Client: The target is an L-dopachrome isomerase from Alphaproteobacteria. Its site is a mostly helical surface with adjoining loops, and the binder is an antibody Fv.

The target sequence is: MPFLLIKTNIPLDKTMRETVLNQASTVIARTTGKPEKFIMVNVCSGEDLLFGAKSAPAVYMEMKSVGLSQGLVPVLSKALTEMIESRLQVPGNRIYIEFSSVPGHMWGYNGTTF

The starting design is: VH: EVKLQESGPGLVAPSQSLSITCTVSGFSLTSNQVNWVRQPPGKGLEWLGMINQYGTIKYNSALKSRLSISKDNSKSQVFLKMNSLQTDDTARYYCARETFSDNVWIMDYWGQGTSVTVSS VL: DIELTQSPASLAVSLGQRATISCRASKSVFQFGLNELFWYQQKPGQPPKLLIYLASNRASGVPDRFWGSGSGTDFTLNIHPVEEEDAATYYCQHEYRNIATFGAGTKLEIK

Predicted starting complex, target first:
């Protein structure tokens, strides 16, 4: 039930987009213990994005999940930042992540809710 | 054809500064990154630092206070400067390309290196 | 802050036999679903050459008598059959947050 949105001002080719999608999904699965079949990742590259009044490379992410515990957030923040820094070559101080825990009754799947 | 060529001073006196130029061809510094690695005679490889395609720089933490890396994308050149040289800075200095391939960044091409001797 | 420990420091192997070179990481190098460990060959008087990436994949032009294995913290480079041209020093390497670390090297001699 996790969803990760990745936005960046870096133009990414298809190979890099696929790498980011797959490796982000793996990171989320390994960190949360949630089955990868319920993990969704989206990457939006080449966006107009300004951070600190500069157009230098930057990444913004949102992670929403059913039942995301507060204790897990620092671990996810570190793991996702490290993956993005390693693959997109963006310094960690230009990466923001917002985390949201969603009640199961507010998360639809397969025509029902959790 | 990917090539990297280091050019340096050869012999440098202690306490002086080292400047090495890596001239590259067959790839762009705007889509690849360059690492600096040195090797003292008869010893192993020591990573010094890197500059990526966006101009972001990382250094070996033990040497950071003495190192400066920069580049000129239009001239296809990467520069290494090291201050306050001592005799244990005697080494062969390499530049190596790092490129994205098969889901990971790899150091696939290296220059032949340039020998630097720090001696009076 | 990952350290890579190679063993042995040197070995001598007869032509046609197997050479096995070990690399142990102080922390797991398994990142993002991948074992991010690399092997390089350096022949005397030459720059290093990439042999193996992601623990087990041969770089372009590397003969299949070279293969890597392992995961997490323990990795090996195997050479079988050993040929004269394999006399070299072999290095493992890992990269974390764009910072590279090399092992101390293993010198292979042909006896």
């Amino acid at each position: 039930m996790p969803f990760l949105l990745i936005k960046t001002n870096i133009p990414l080719d298809k190979t890099m987009r696929e790498t980011v999608l797959n490796q982000a999904s793996t990171v989320i699965a390994r960190t949360t213990g949630k089955p990868e079949k319920f993990i969704m990742v989206n990457v939006c590259s080449g966006e107009d994005l300004l951070f600190g009044a500069k157009s230098a490379p930057a990444v913004y992410m949102e992670m929403k999940s059913v039942g995301l515990s507060q204790g897990l957030v620092p671990v996810l923040s570190k793991a996702l930042t490290e993956m993005i820094e390693s693959r997109l070559q963006v310094p960690g101080n230009r990466i923001y992540i917002e985390f949201s825990s969603v009640p199961g009754h507010m998360w639809g799947y397969n025509g029902t809710t959790f | 054809e990917v090539k990297l060529q280091e050019s340096g001073p050869g012999l440098v006196a202690p306490s002086q500064s080292l400047s090495i130029t890596c001239t590259v061809s067959g790839f762009s510094l705007t889509s690849n990154q360059v690492n600096w690695v040195r090797q003292p005679p008869g010893k192993g490889l020591e990573w010094l630092g890197m500059i990526n395609q966006y101009g972001t720089i990382k250094y070996n933490s033990a040497l950071k206070s003495r190192l400066s890396i920069s580049k000129d994308n239009s001239k296809s050149q990467v520069f290494l400067k090291m201050n306050s040289l001592q005799t244990d800075d005697t080494a062969r200095y390499y530049c190596a390309r790092e490129t994205f391939s098969d889901n990971v960044w790899i150091m696939d091409y290296w220059g032949q290196g340039t020998s630097v001797t720090v001696s009076s | 802050d990952i350290e890579l420990t190679q063993s042995p420091a040197s070995l001598a192997v007869s032509l046609g036999q197997r050479a096995t070179i070990s690399c142990r990481a102080s922390k797991s190098v398994f990142q993002f679903g991948l074992n991010e460990l690399f092997w390089y060959q350096q022949k005397p008087g030459q720059p290093p050459k990439l042999l193996i990436y992601l623990a087990s994949n041969r770089a372009s032009g590397v003969p299949d008598r070279f293969w890597g294995s392992g995961s997490g913290t323990d990795f090996t480079l195997n050479i079988h059959p050993v040929e004269e041209e394999d006399a070299a020093t072999y290095y493992c390497q890992h990269e974390y947050r764009n910072i590279a670390t090399f092992g101390a090297g293993t010198k292979l001699e042909i006896k």

Consultant: All the structures and outcomes here are predictions from models, with no experiment behind them. H: and L: mark the binder's heavy and light chains, and unprefixed residues belong to the target. Numbering runs sequentially along each chain.

Client: What happens with L:Phe30→Trp and L:Glu36→Lys in CDR-L1, together with L:Tyr96→Phe in CDR-L3?

Consultant: Predicted affinity decreases sharply, so the starting design remains the incumbent, our best so far. There, L:Phe30 rests against Arg30, L:Glu36 forms a salt bridge with Arg87, and L:Tyr96 touches and hydrogen-bonds to Glu82. The variant cannot be placed reliably on the target. Lysine may repel Arg87, and phenylalanine lacks tyrosine's bonding hydroxyl, but no single replacement can be blamed.

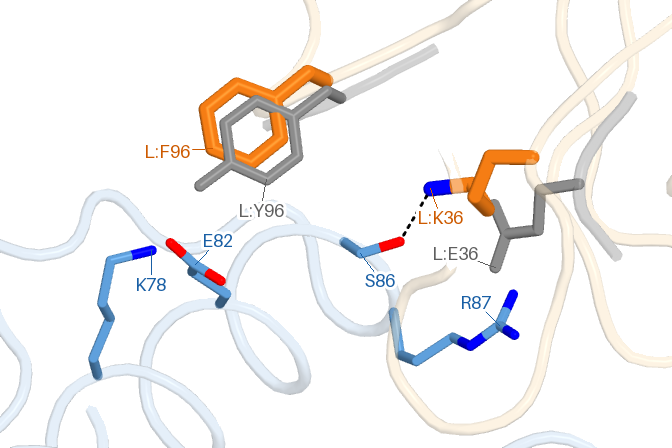
L:Tyr96→Phe and L:Glu36→Lys, with old side chains in gray, new ones in orange, and target Lys78, Glu82, Ser86 and Arg87 in blue. In every panel, a dashed line is a polar contact in that particular model; only those that persist from model to model count as bonds in the text.

Client: How about H:Tyr54→Phe in CDR-H2, H:Phe100→Leu in CDR-H3 and L:Phe32→Tyr in CDR-L1?

Consultant: This variant is a far poorer predicted binder. In the incumbent, H:Tyr54 covers Ile10 and Pro57, while H:Phe100 meets Thr15, Met16, Thr19 and Arg87. L:Phe32 nestles among Gln23, Val27, Glu82, Met83, Ser86 and Arg87. An added hydroxyl might fit badly there, or the smaller heavy-chain residues might loosen the packing. With no trustworthy bound arrangement for the variant, the cause stays open.

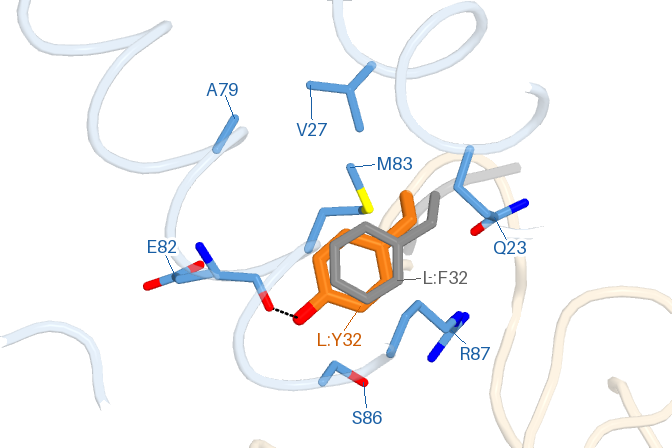
L:Phe32→Tyr among target Gln23, Val27, Glu82, Met83, Ser86 and Arg87.

Client: What does H:Asn103→Asp do in CDR-H3?

Consultant: It is predicted to be tolerated, without gain, so the incumbent stays. Both residues hydrogen-bond to Thr19 and use their backbone to bond with Gln23 and Arg87. Aspartate also presses against Thr19. Its similar shape probably preserves the arrangement despite the added charge.

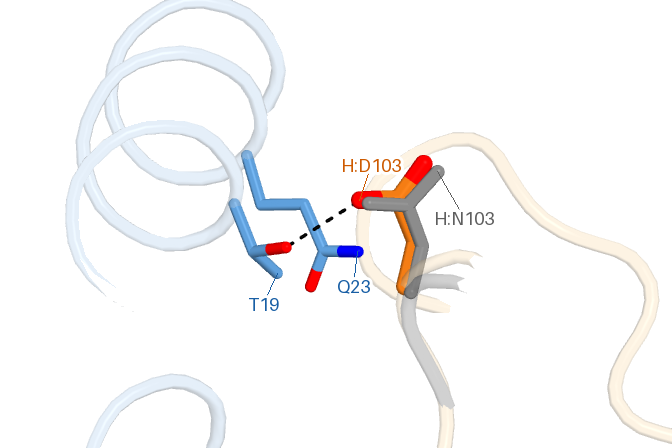
H:Asn103→Asp beside target Thr19 and Gln23.

Client: And H:Lys58→Pro in CDR-H2?

Consultant: Predicted affinity is about the same, and lysine is retained. Neither residue makes lasting contact with the target, which may explain the indifference. H:Gln33 gains contact with Gln89, to no evident benefit.

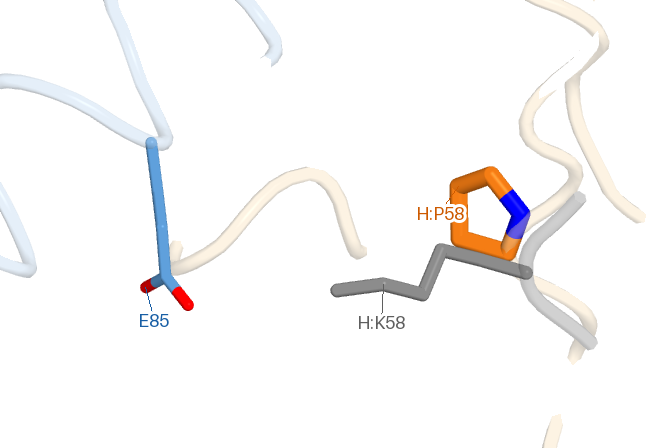
H:Lys58→Pro shown with target Glu85.

Client: What about L:Leu34→Asn in CDR-L1?

Consultant: The variant is an equivalent predicted binder and is not carried forward. Leucine only grazes Gln23 and Arg87, and asparagine grazes Gln23 alone, while L:Phe32 loses contact with Val27. This peripheral position seems to accept either a nonpolar or a polar side chain.

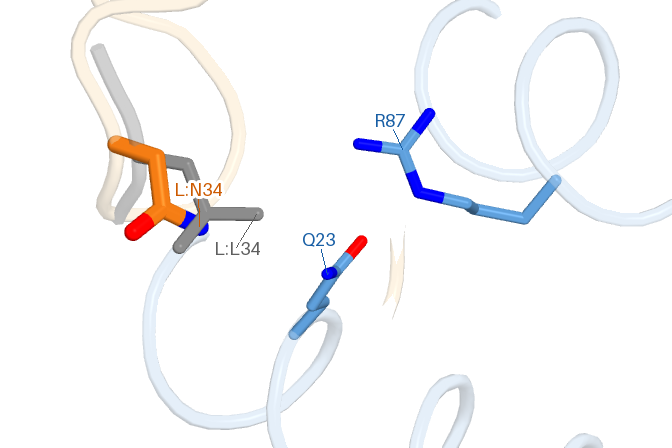
L:Leu34→Asn near target Gln23 and Arg87.

Client: How does H:Thr56→Trp in CDR-H2 fare?

Consultant: Predicted affinity increases, making this the new incumbent. Threonine hardly reaches Pro91, whereas tryptophan lies against Pro57, Pro91 and Arg94. A broad aromatic ring suits proline rings and arginine's flat end, so the extra packing plausibly explains the gain. Elsewhere, H:Asn52 settles against Gln89 and H:Phe100 loses contact with Arg87.

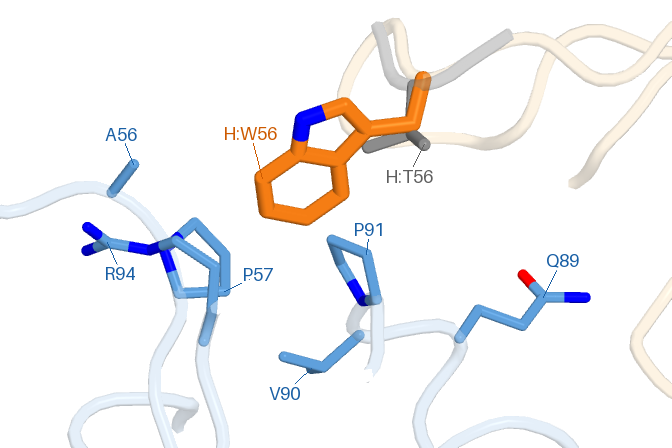
H:Thr56→Trp with target Pro57, Pro91, Arg94 and their neighbors.

Client: Suppose we combine H:Asn52→Gln in CDR-H2 with H:Phe100→Trp and H:Asn103→Thr in CDR-H3?

Consultant: Together they leave predicted affinity essentially unchanged, and none is kept. H:Gln52 still touches and hydrogen-bonds to Gln89, whose backbone was asparagine's partner. H:Trp100 keeps the Met16 and Thr19 contacts, reaches Arg87 and bonds to Thr15. H:Thr103 keeps its backbone bonds but gives up Thr19, which now bonds to the backbone of H:Asp102. Gains and losses may cancel, or each may matter little.

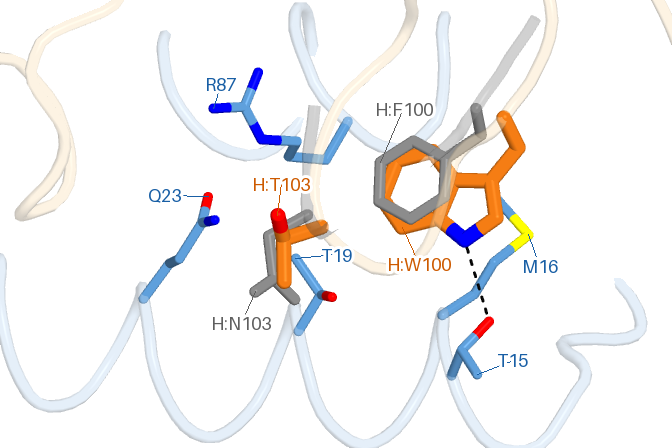
H:Phe100→Trp and H:Asn103→Thr with target Thr15, Met16, Thr19, Gln23 and Arg87.

Client: What about H:Asn103→Arg alone?

Consultant: This is a better predicted binder and becomes the incumbent. The backbone bonds to Gln23 and Arg87 persist, the bond to Thr19 disappears, and no new contact emerges. That Thr19 bond therefore looks dispensable, but the contacts do not explain arginine's advantage.

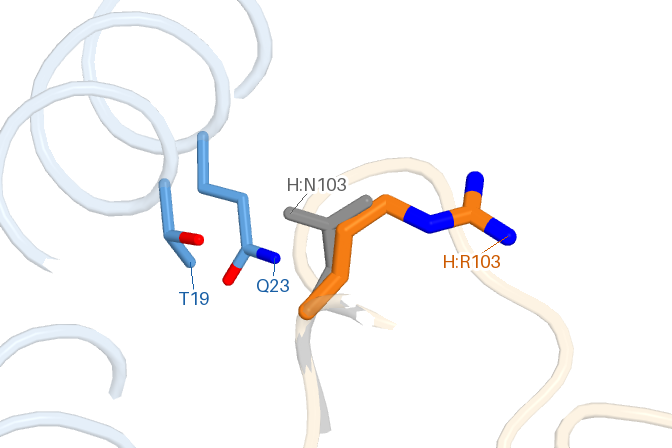
H:Asn103→Arg beside target Thr19 and Gln23.

Client: What comes of H:Gln53→Ile in CDR-H2, L:Gln31→Arg in CDR-L1 and L:Glu95→Thr in CDR-L3?

Consultant: The combination is predicted to be advantageous, and all three enter the incumbent. L:Gln31 has no stable target partner, but arginine there forms a salt bridge with Glu82. H:Ile53 loses glutamine's faint contact with Gln89, and neither L:Glu95 nor L:Thr95 engages the target. L:Arg97 also stops leaning on Glu82. The new charge pair is a plausible cause, although no variant isolates it.

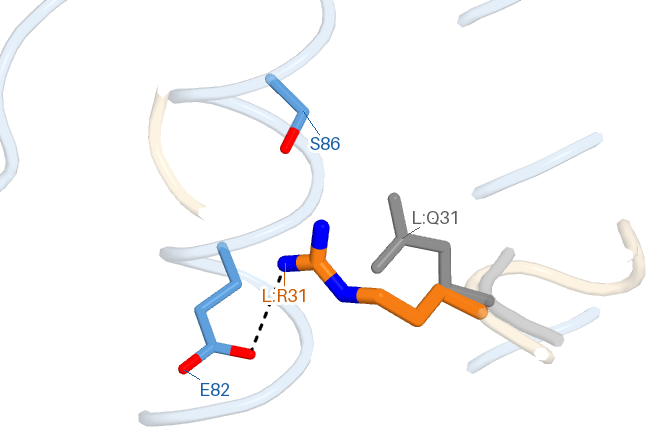
L:Gln31→Arg with target Glu82 and Ser86.

Client: And L:Phe32→Ile, next door in CDR-L1?

Consultant: Predicted affinity decreases, so phenylalanine stays. Isoleucine still touches Gln23, Val27 and Met83 but loses Glu82, Ser86 and Arg87. The smaller, branched side chain probably cannot fill the space between the helices as the ring does. A new contact between H:Trp56 and target Ala56 does not compensate.

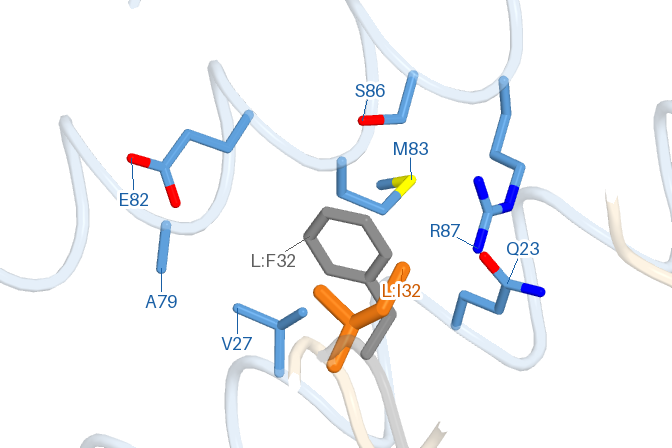
L:Phe32→Ile among target Gln23, Val27, Glu82, Met83, Ser86 and Arg87.

Client: What is the effect of H:Asn52→Arg in CDR-H2?

Consultant: It is predicted to be damaging and is dropped. Arginine still lies against Gln89 but lacks asparagine's hydrogen bond to its backbone. That loss may be the cost, even though H:Gln33 gains a bond to Gln89. Consistent with this, glutamine keeps a bond to Gln89 in the earlier, tolerated combination.

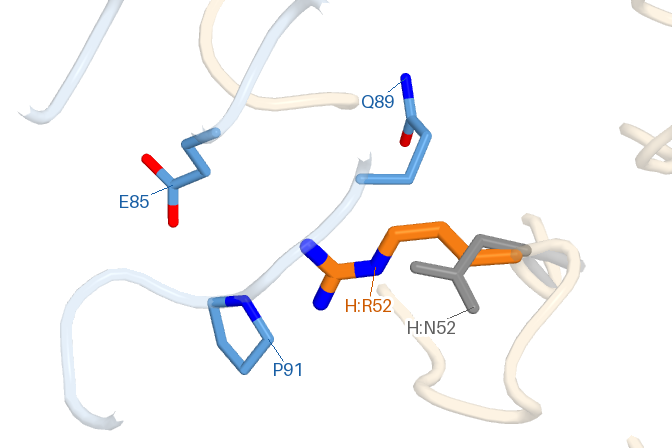
H:Asn52→Arg near target Glu85, Gln89 and Pro91.

Client: How about H:Val104→Pro in CDR-H3?

Consultant: That gives a much poorer predicted binder, and the incumbent stands. Proline sits against Arg87, which valine only brushes, but its neighbors' contacts shift. H:Arg103 loses its backbone bond to Gln23, H:Phe100 trades Thr19 and Arg87 for Leu88 and Gln89, and H:Asp102 meets Thr15. Proline's constrained backbone probably distorts the loop.

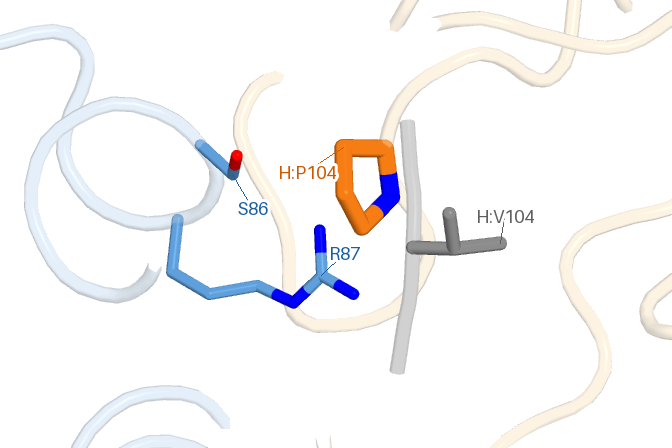
H:Val104→Pro with target Ser86 and Arg87.

Client: And H:Val104→Ile at the same position?

Consultant: Predicted affinity holds steady, so valine remains. Isoleucine also makes fuller contact with Arg87, without disturbing its neighbors. This suggests that the extra contact is worth little and that proline's penalty comes from loop shape.

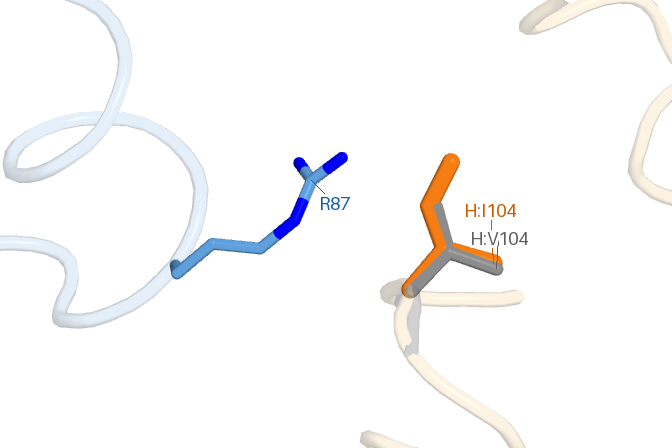
H:Val104→Ile beside target Arg87.

Client: What does L:Phe30→Tyr do in CDR-L1?

Consultant: The replacement is predicted to be neutral and is not adopted. Either ring rests against Arg30, and the hydroxyl finds no bonding partner on the target.

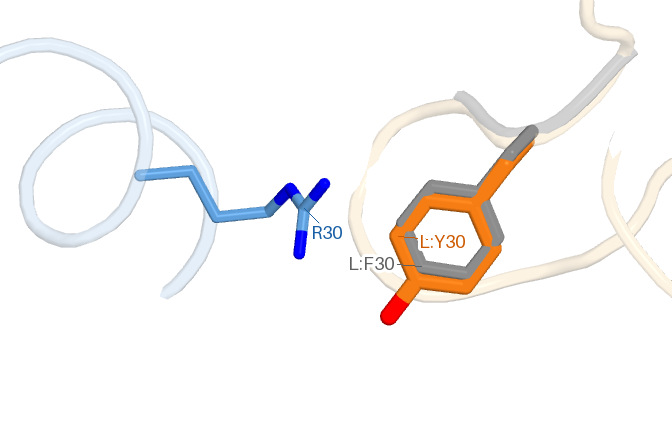
L:Phe30→Tyr beside target Arg30.

Client: Which design comes out best overall?

Consultant: It is the incumbent carrying H:Gln53→Ile, H:Thr56→Trp, H:Asn103→Arg, L:Gln31→Arg and L:Glu95→Thr. It is a far better predicted binder than the start, with a confidently modelled interface.

Its sequence is: VH: EVKLQESGPGLVAPSQSLSITCTVSGFSLTSNQVNWVRQPPGKGLEWLGMINIYGWIKYNSALKSRLSISKDNSKSQVFLKMNSLQTDDTARYYCARETFSDRVWIMDYWGQGTSVTVSS VL: DIELTQSPASLAVSLGQRATISCRASKSVFRFGLNELFWYQQKPGQPPKLLIYLASNRASGVPDRFWGSGSGTDFTLNIHPVEEEDAATYYCQHTYRNIATFGAGTKLEIK

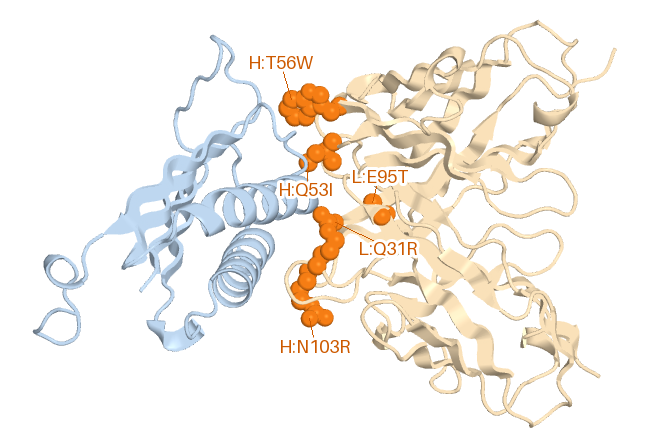
The final complex, with the target pale blue, the binder pale orange and side chains that differ from the start as orange spheres.

Client: So what does this target want from a binder?

Consultant: The predictions favor aromatic packing: L:Phe32 between the helices, and tryptophan at H:56 against Pro57, Pro91 and Arg94. H:Tyr54 and H:Phe100 extend that packing, while either phenylalanine or tyrosine at L:30 covers Arg30.

Around the rings, they favor complementary charges, with L:Glu36 facing Arg87, L:Arg31 facing Glu82 and L:Arg97 facing Glu85, though no pair is assessed alone. H:52 seems to need an amide that bonds to Gln89. Further modelled hydrogen bonds join L:Tyr96 to Lys78 and Glu82, L:Asn98 to Gln89, and H:Trp105 to the backbone of Ser86 and Arg87. At H:103 the backbone does the bonding, and arginine is preferred for reasons that remain unclear.

The predictions argue against isoleucine at L:32, arginine at H:52 and especially proline at H:104. They also suggest caution over lysine at L:36 and over altering several interface rings at once, although that evidence comes only from combined replacements.